Nanobody variants against a SnoaL-like domain

The target is a SnoaL-like domain-containing protein, and the sequence used here may cover just one domain of it. The binding site combines a glycine-rich loop, a largely hydrophobic helical surface and a neighbouring strand, with several charged side chains among them.

Target sequence: MPSTTDSATVLTGMYAAEAEYLAAGGPGEASFDLLAPFFAPDVELHQADALPYGGTWRGHQGMTQFFLMMGEAWESFDMVEQEFLATGETAVVLTQVRARARATGRELSFPILQAITVKDGRITEVRPFYWDTRAIAEVCAVPTPTD

The binder is a 126-residue nanobody (VHH) that meets the target through its three variable loops, CDR1, CDR2 and CDR3.

Starting sequence: QVQLQESGGGLVQPGGSLRLSCAASGFIFEFKRMYWVRQAPEKGLEWVSTIGSVRGTTTYKDSVKGRFTVSRDNAKNTLYLQMNSLKPEDAAQYYCAKPPRFFFKEGELLDDGLYRGQGTQVTVSS

The two are predicted to dock like this:
Amino acid sequence: MPSTTDSATVLTGMYAAEAEYLAAGGPGEASFDLLAPFFAPDVELHQADALPYGGTWRGHQGMTQFFLMMGEAWESFDMVEQEFLATGETAVVLTQVRARARATGRELSFPILQAITVKDGRITEVRPFYWDTRAIAEVCAVPTPTD
Amino acid sequence: QVQLQESGGGLVQPGGSLRLSCAASGFIFEFKRMYWVRQAPEKGLEWVSTIGSVRGTTTYKDSVKGRFTVSRDNAKNTLYLQMNSLKPEDAAQYYCAKPPRFFFKEGELLDDGLYRGQGTQVTVSS
Repeated sequence: MPSTTDSATVLTGMYAAEAEYLAAGGPGEASFDLLAPFFAPDVELHQADALPYGGTWRGHQGMTQFFLMMGEAWESFDMVEQEFLATGETAVVLTQVRARARATGRELSFPILQAITVKDGRITEVRPFYWDTRAIAEVCAVPTPTD
Repeated sequence: QVQLQESGGGLVQPGGSLRLSCAASGFIFEFKRMYWVRQAPEKGLEWVSTIGSVRGTTTYKDSVKGRFTVSRDNAKNTLYLQMNSLKPEDAAQYYCAKPPRFFFKEGELLDDGLYRGQGTQVTVSS
């Protein structure tokens, strides 16, 4: 029986591995080998341009750079609740976050809605959407290009 | 296993310059934000400067802005602090520090010496 995807299983495993990776110190202290089984070699993460980690991050090296930027932006980043709204080849996950920005010390709570595509048991694309990217950019003290 | 070795301190006159170095080993230096902190005699530790890992963004304590420049050479695993226009209030033991964890509150770097080197002394006097 061919399996096209089991996105809920892959994502549940990935979130557990991500928590372990970050608890062990993340890039430079934990090996990306903890996460590698969950991400395609050509994975793409499309982050909202207004964020301090905006843009497209590609491959396992790109994911490492993305995690480095997360550590630069946030003193804390807690996923306080996650809900799978749809599963299949592309899953839709709603995550409630409480975070404190390193640049300002300010705390913000916000939802993230993510479209996550899983093929052959590996994540190939992650596209997070944010309720209010301006609020996030402000607490992270991200300069605006048109000011 | 983590080792941080500060050097470059010394005695200078007010208005003089010094360049501090911090040799790092035991971790992947290029992936870590790095910090300079200092301690004057009979005072607590205070933060001086930060340099980021990915984009190299630098920040400074207000009293040293424009006079101090933090930089890094990732190929040599070395952090630098160029100190110009030195003042008597800059006299202190200077330490470099690395993050204790991925997510952490930066005030933790001012606790115990577990995250910093042995320091190098800067003395400013006529």

Residues are numbered sequentially along each chain, without an antibody numbering scheme. All structures and outcomes here are computed predictions, untested by experiment. Each design is made from, and compared with, the current lead, meaning the best design so far. At first this is the starting sequence.

Design 1. The predicted consequence of R55L, in CDR2, is a large loss in complex formation. Binder R55 hydrogen-bonds to the backbone of target P52 and rests against target M69. Leucine cannot make that side-chain bond, but the variant has no reliable bound structure, so the contacts do not establish why the loss is so large. The current lead stays.

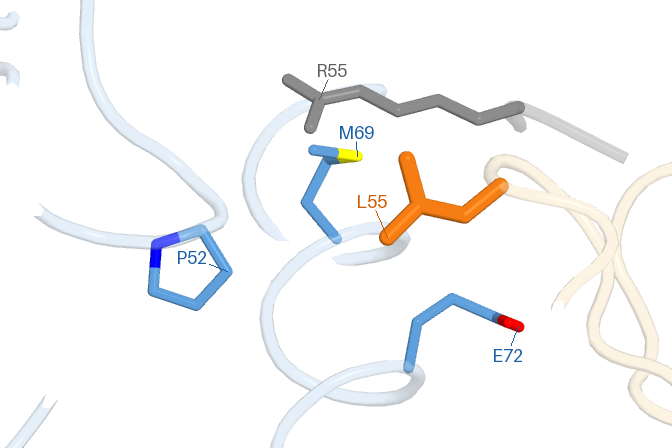
R55L near target P52, M69 and E72, with the old side chain in gray, the new one in orange and target residues in blue. These views use one predicted model apiece and draw its polar contacts as dashes; the text counts only contacts that most of the models share.

Design 2. With R33F in CDR1 and F103Y in CDR3, the binder is expected to bind far less avidly than the current lead. Binder R33 forms a salt bridge with target E72, while binder F103 lies along target W74 to F77. One mutation removes a charge pair and the other adds a hydroxyl to a packed ring. Either could be responsible, and neither is kept.

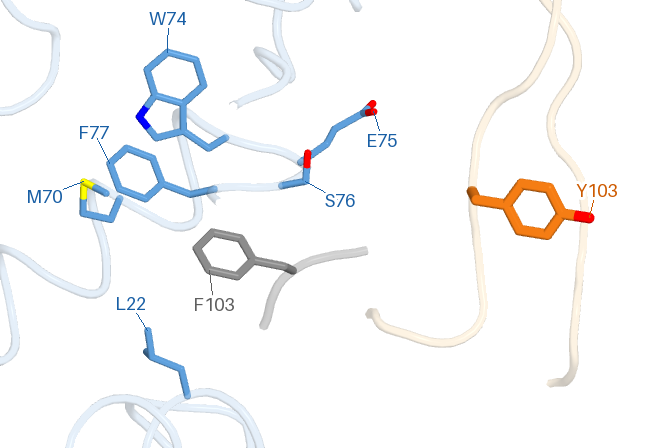
F103Y overlaid on the earlier design's pose, with target L22, M70, W74 and F77.

Design 3. Given F102H in CDR3, predicted binding drops sharply, and the mutation is set aside. Binder F102 sits among target G25 and P27 of the loop and L22, F67, M70 and G71 of the helices. Histidine is smaller and more polar, so it probably fills this nonpolar pocket poorly and costs more to take out of water.

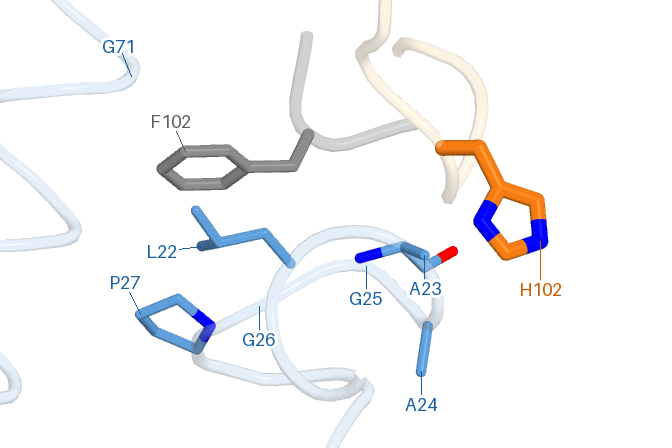
F102H overlaid on the earlier design's pose, with target L22, G25, P27 and G71.

Design 4. K105E, in CDR3, is computed to be far worse than the current lead and is not retained. Binder K105 only grazes target E75, so lost packing hardly explains the result. The charge reversal may instead create repulsion with that glutamate, since electrostatic forces act beyond direct contact.

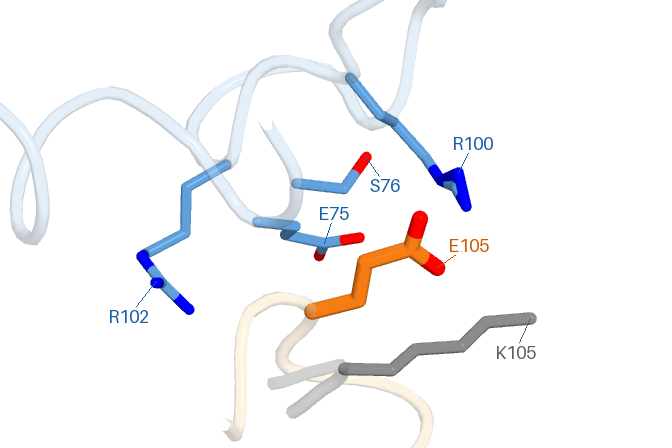
K105E overlaid on the earlier design's pose, with target E75, S76, R100 and R102.

Design 5. Benchmarked against the current lead, the CDR2 variant with V54Y and R55E ranks far lower for predicted binding. Binder V54 contacts target L68 and M69, and binder R55 also leans on M69. Tyrosine may be too bulky here, and glutamate may be repelled by nearby target E72. The effects cannot be separated, and both mutations are dropped.

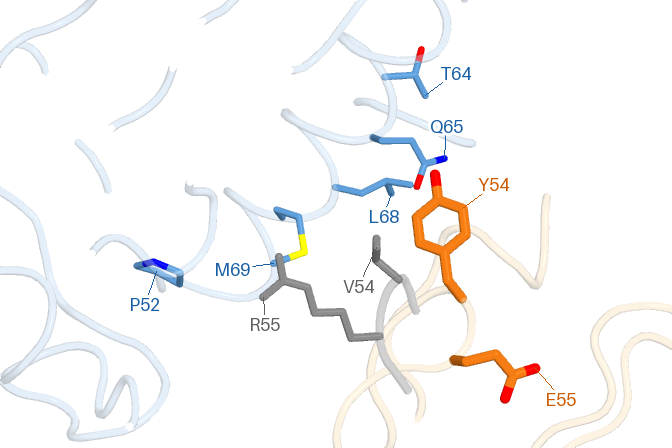
V54Y and R55E overlaid on the earlier design's pose, with target P52, L68 and M69.

Design 6. With R33L alone in place, modelled binding is much weaker than for the current lead, which stands. Binder R33 pairs with target E72 but also lies close to the like charge of target R102. Leucine removes both the attraction and the repulsion, so the result suggests that the salt bridge and packing of this arginine outweigh its electrostatic cost.

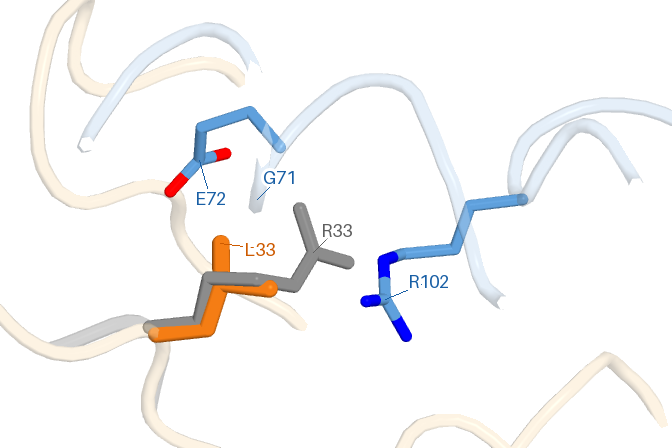
R33L overlaid on the earlier design's pose, with target G71, E72 and R102.

Design 7. G52R in CDR2 and F102A in CDR3 bring a large predicted loss in complex formation. Binder G52 just brushes target E72, and there may be no room for an arginine despite its complementary charge. Alanine removes the ring that occupies the target pocket between P27 and F67. Both explanations are plausible, and neither mutation goes forward.

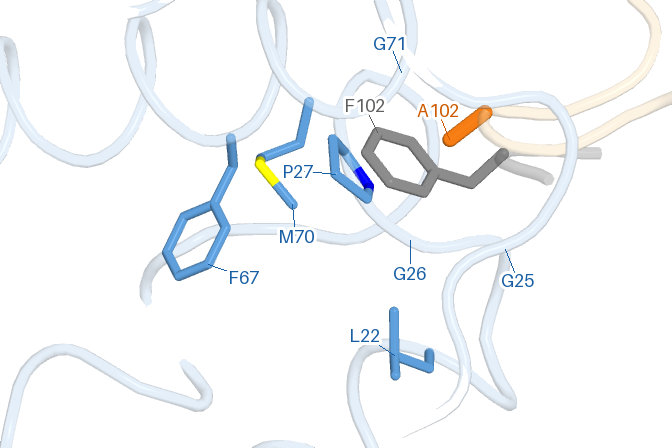
F102A among target L22, P27, F67, M70 and G71.

Design 8. The binder with K98Y, at the base of CDR3, is predicted to bind far less avidly than the current lead. Binder K98 makes a salt bridge with target E29 in the glycine-rich loop. Neutral tyrosine cannot replace that charge pair, which is a likely reason for the loss. The lysine stays.

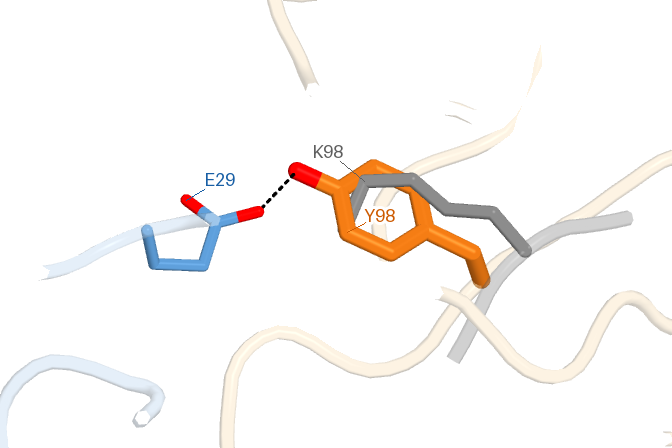
K98Y beside target E29.

Design 9. Given S53H in CDR2 and F102E in CDR3, computed binding falls steeply. Binder S53 hydrogen-bonds to target E72 through both backbone and side chain, and histidine may crowd that close approach. Glutamate at binder position 102 would put a charge in the nonpolar pocket, which is usually costly. The pair is rejected, with each mutation's share unknown.

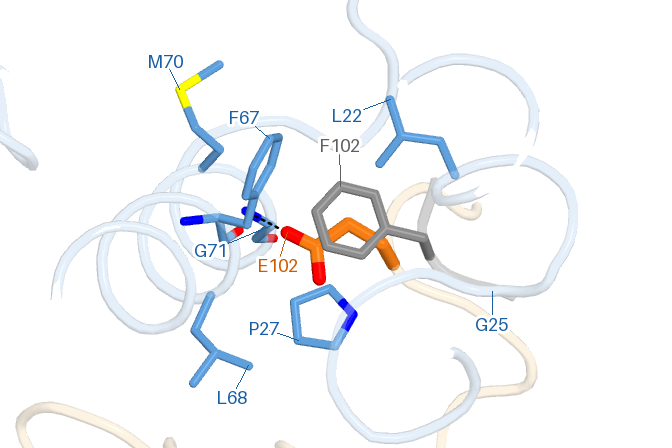
F102E among target L22, P27, F67, L68 and M70.

Design 10. I28H in CDR1 with F104S in CDR3 is predicted to be far worse than the current lead. Binder I28 rests on target G28. Binder F104 uses its backbone to hydrogen-bond with target E75 and R102, and also lies against that arginine. Serine retains the backbone groups but lacks the ring that may help position them. The histidine could also contribute, and neither is kept.

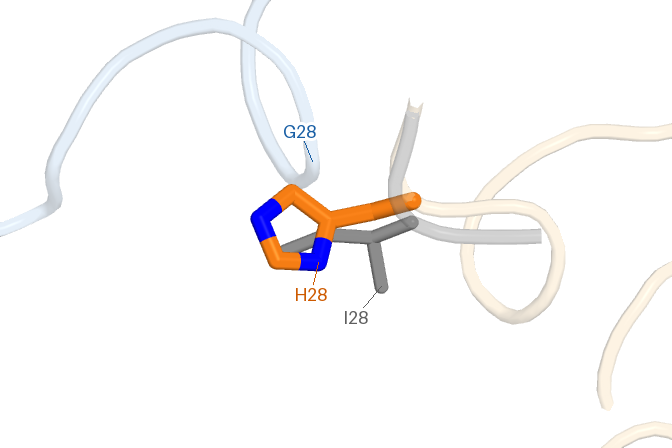
I28H overlaid on the earlier design's pose, beside target G28.

Design 11. Against the current lead, the variant with F31E in CDR1 and F104Q in CDR3 ranks much lower for modelled binding and is discarded. Binder F31 spans target P27 and G28 in the loop and T64 and L68 in the helix. Glutamate seems a poor match for this mostly nonpolar patch, although the simultaneous loss of the binder's F104 ring clouds the interpretation.

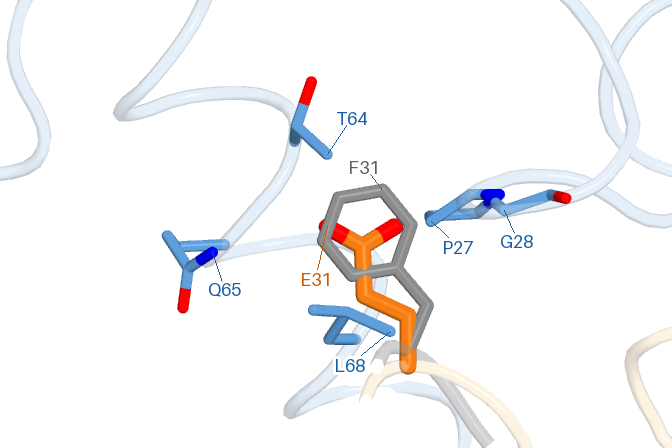
F31E with target P27, G28, T64 and L68.

Design 12. With Y35F in CDR1 and F102S in CDR3, predicted binding is far weaker than for the current lead. Binder Y35 makes only marginal contact with target R102 and loses just a hydroxyl. Serine at binder position 102 would leave the pocket largely empty, making it the likelier cause, though this is not isolated. The lead is unchanged.

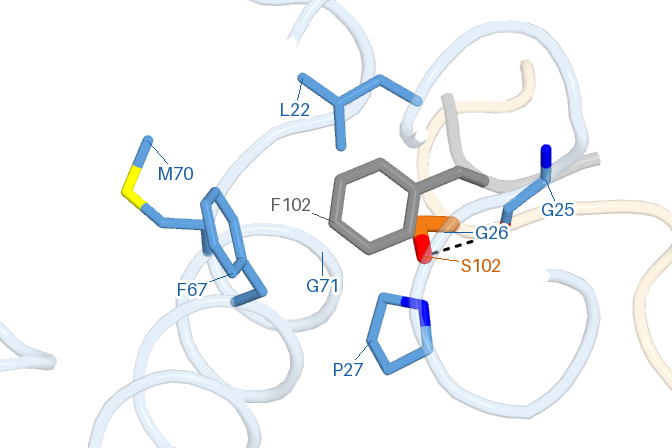
F102S among target L22, P27, F67, M70 and G71.

Design 13. For Y35R with F104I, the computed consequence is a large loss in complex formation. Arginine at binder position 35 would bring positive charge near target R102. Isoleucine at binder position 104 is still hydrophobic, but offers that same target arginine no flat aromatic face. Either change might disturb this part of the interface, and both are left behind.

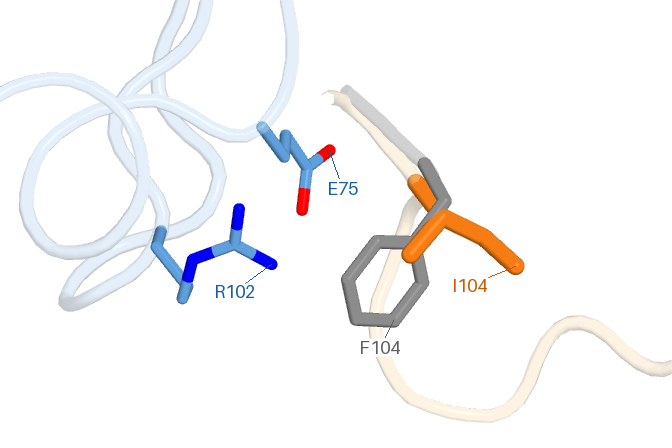
F104I with target E75 and R102.

Design 14. Carrying S53H and F104V, the binder is expected to bind much less avidly than the current lead, which is retained. Histidine again adds bulk beside target E72, and valine offers target R102 less surface than phenylalanine does. Every replacement of binder F104 so far accompanies a large loss, which suggests that the ring matters, but each comes with a second mutation.

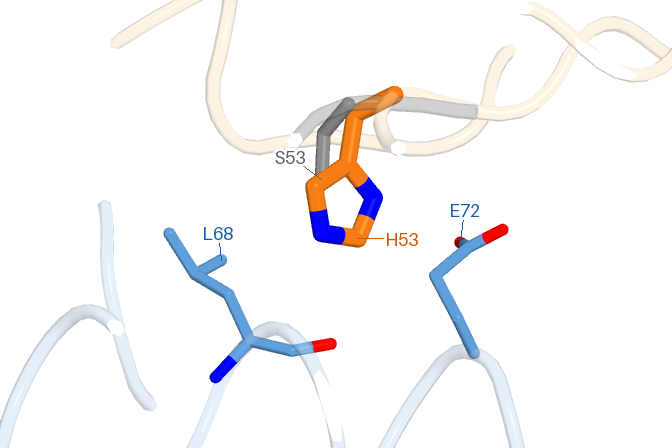
S53H with target L68 and E72.

Design 15. Given I28N and F31H, both in CDR1, modelled binding drops a long way. Binder I28 and F31 together cover target G28, and F31 extends to target P27, T64 and L68. Making both more polar probably weakens this hydrophobic cover, though either mutation might dominate. Neither is carried forward.

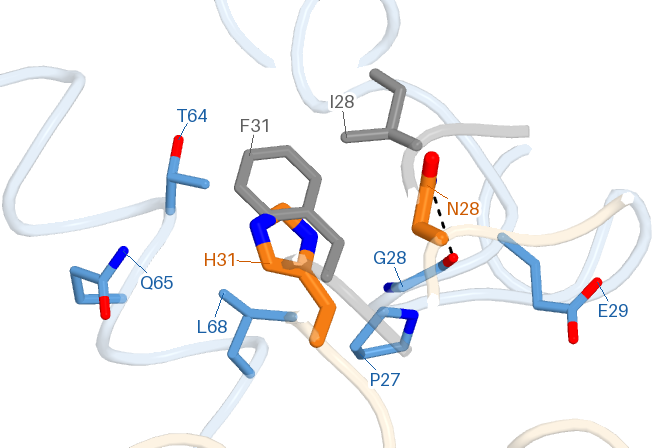
F31H and I28N with target P27, G28, E29, T64 and L68.

Design 16. P100K, in CDR3, is computed to be better than the current lead. Neither proline nor lysine holds a consistent contact with the target here, and binder S53 loses its backbone hydrogen bond to target E72, so the contacts do not explain the gain. Removing proline may let the loop settle differently, or the added positive charge may suit an acidic site. This design becomes the current lead.

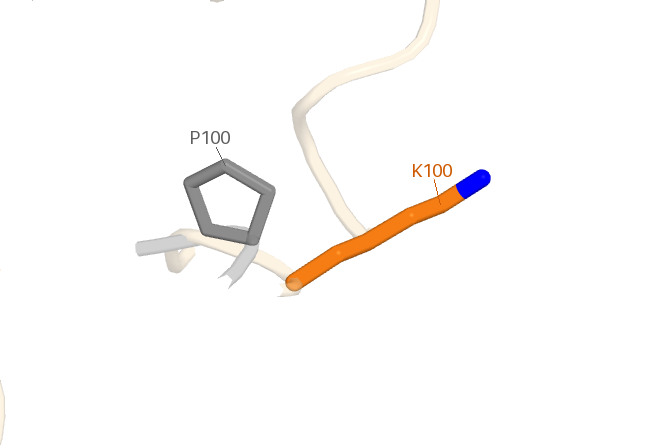
P100K, with no target residue close enough to be drawn.

Design 17. Benchmarked against the current lead, which now carries P100K, the variant with R55L in CDR2 and F102W in CDR3 ranks higher for predicted binding. Binder W102 keeps the phenylalanine's contacts with target L22, G25, P27, F67 and G71 and adds G26 and L68. Its side chain hydrogen-bonds to the backbone of target F67, and its backbone pairs with that of target L22. The larger indole appears to fill the pocket more fully while supplying a donor that phenylalanine lacks. Binder R55 only skims target P52 and M69 in the lead, whereas L55 lies against target E72 and makes a backbone hydrogen bond to it. Elsewhere, binder S53 regains its backbone bond to target E72, and binder F103 trades target E75 for L22 and M70. Binder K32 and V54 lose packing against target E29 and M69, respectively. R55L fared badly alone in design 1, so its effect may depend on context or be outweighed by the tryptophan. Both mutations go forward.

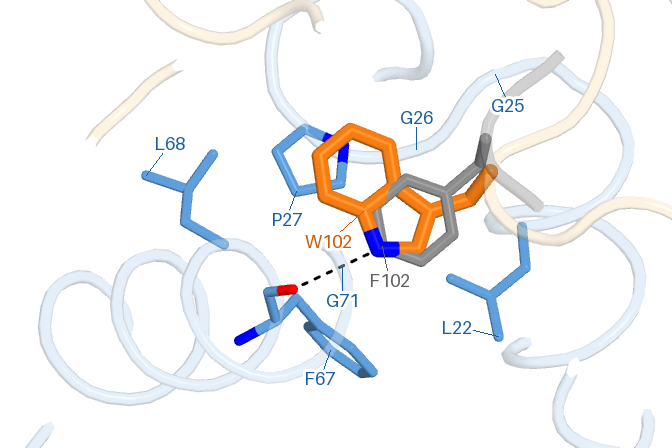
F102W among target L22, G25, G26, P27, F67, L68 and G71.

Design 18. With S53P and L55F in place in CDR2, predicted binding is stronger than for the current lead. Binder P53 gives up both of serine's hydrogen bonds to target E72 and rests against it instead. Binder F55 loses leucine's backbone bond to E72 but covers both target M69 and E72. Farther away, binder E106 gains a salt bridge with target R98 while approaching the like charge of target D78. Proline may stiffen the loop, and an aromatic ring generally suits methionine, but neither mutation can be credited alone. Both are kept.

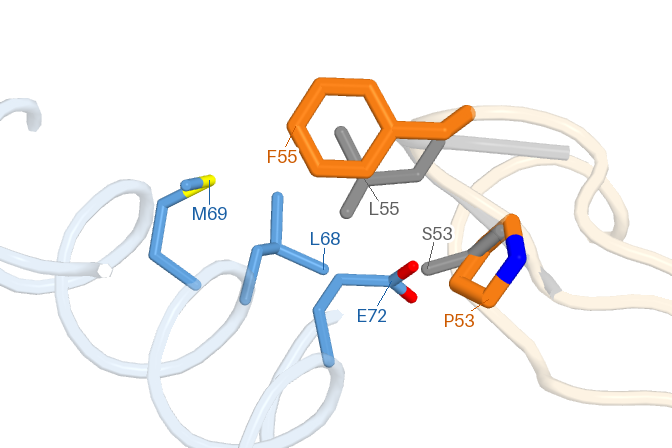
L55F and S53P with target L68, M69 and E72.

Design 18 is the best of the series. It differs from the start by S53P, R55F, P100K and F102W, ranks far above it for predicted binding, and has a confidently modelled interface.

Final sequence: QVQLQESGGGLVQPGGSLRLSCAASGFIFEFKRMYWVRQAPEKGLEWVSTIGPVFGTTTYKDSVKGRFTVSRDNAKNTLYLQMNSLKPEDAAQYYCAKPKRWFFKEGELLDDGLYRGQGTQVTVSS

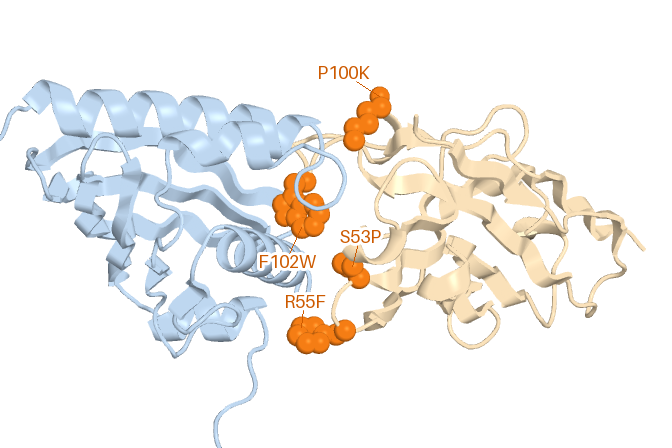
The whole final complex, with the target in pale blue, the binder in pale orange and the side chains that differ from the start as orange spheres.

The predictions favor a large aromatic residue at binder position 102, in the pocket between the target's glycine-rich loop and helices. The best designs have tryptophan there, and every design with a smaller or charged replacement ranks far lower. Binder F31, F103 and F104 extend the aromatic contact over target P27 and L68 and along W74 to F77, although the evidence for each comes from paired mutations. In CDR2, the favored combination is compact residues at 53 and 54 with phenylalanine at 55, covering target L68, M69 and E72.

Around this core, the predictions favor positive side chains facing the target's glutamates: binder K32 and K98 at target E29, and binder R33 at target E72. They also prefer lysine to proline at binder position 100. The changes to avoid are removing the charge at binder position 33 or 98, reversing it at 105, and shrinking the ring at 102. With less certainty, the predictions also disfavor polar residues at binder positions 28 and 31, nonaromatic residues at 104, and bulky side chains at 52 to 54.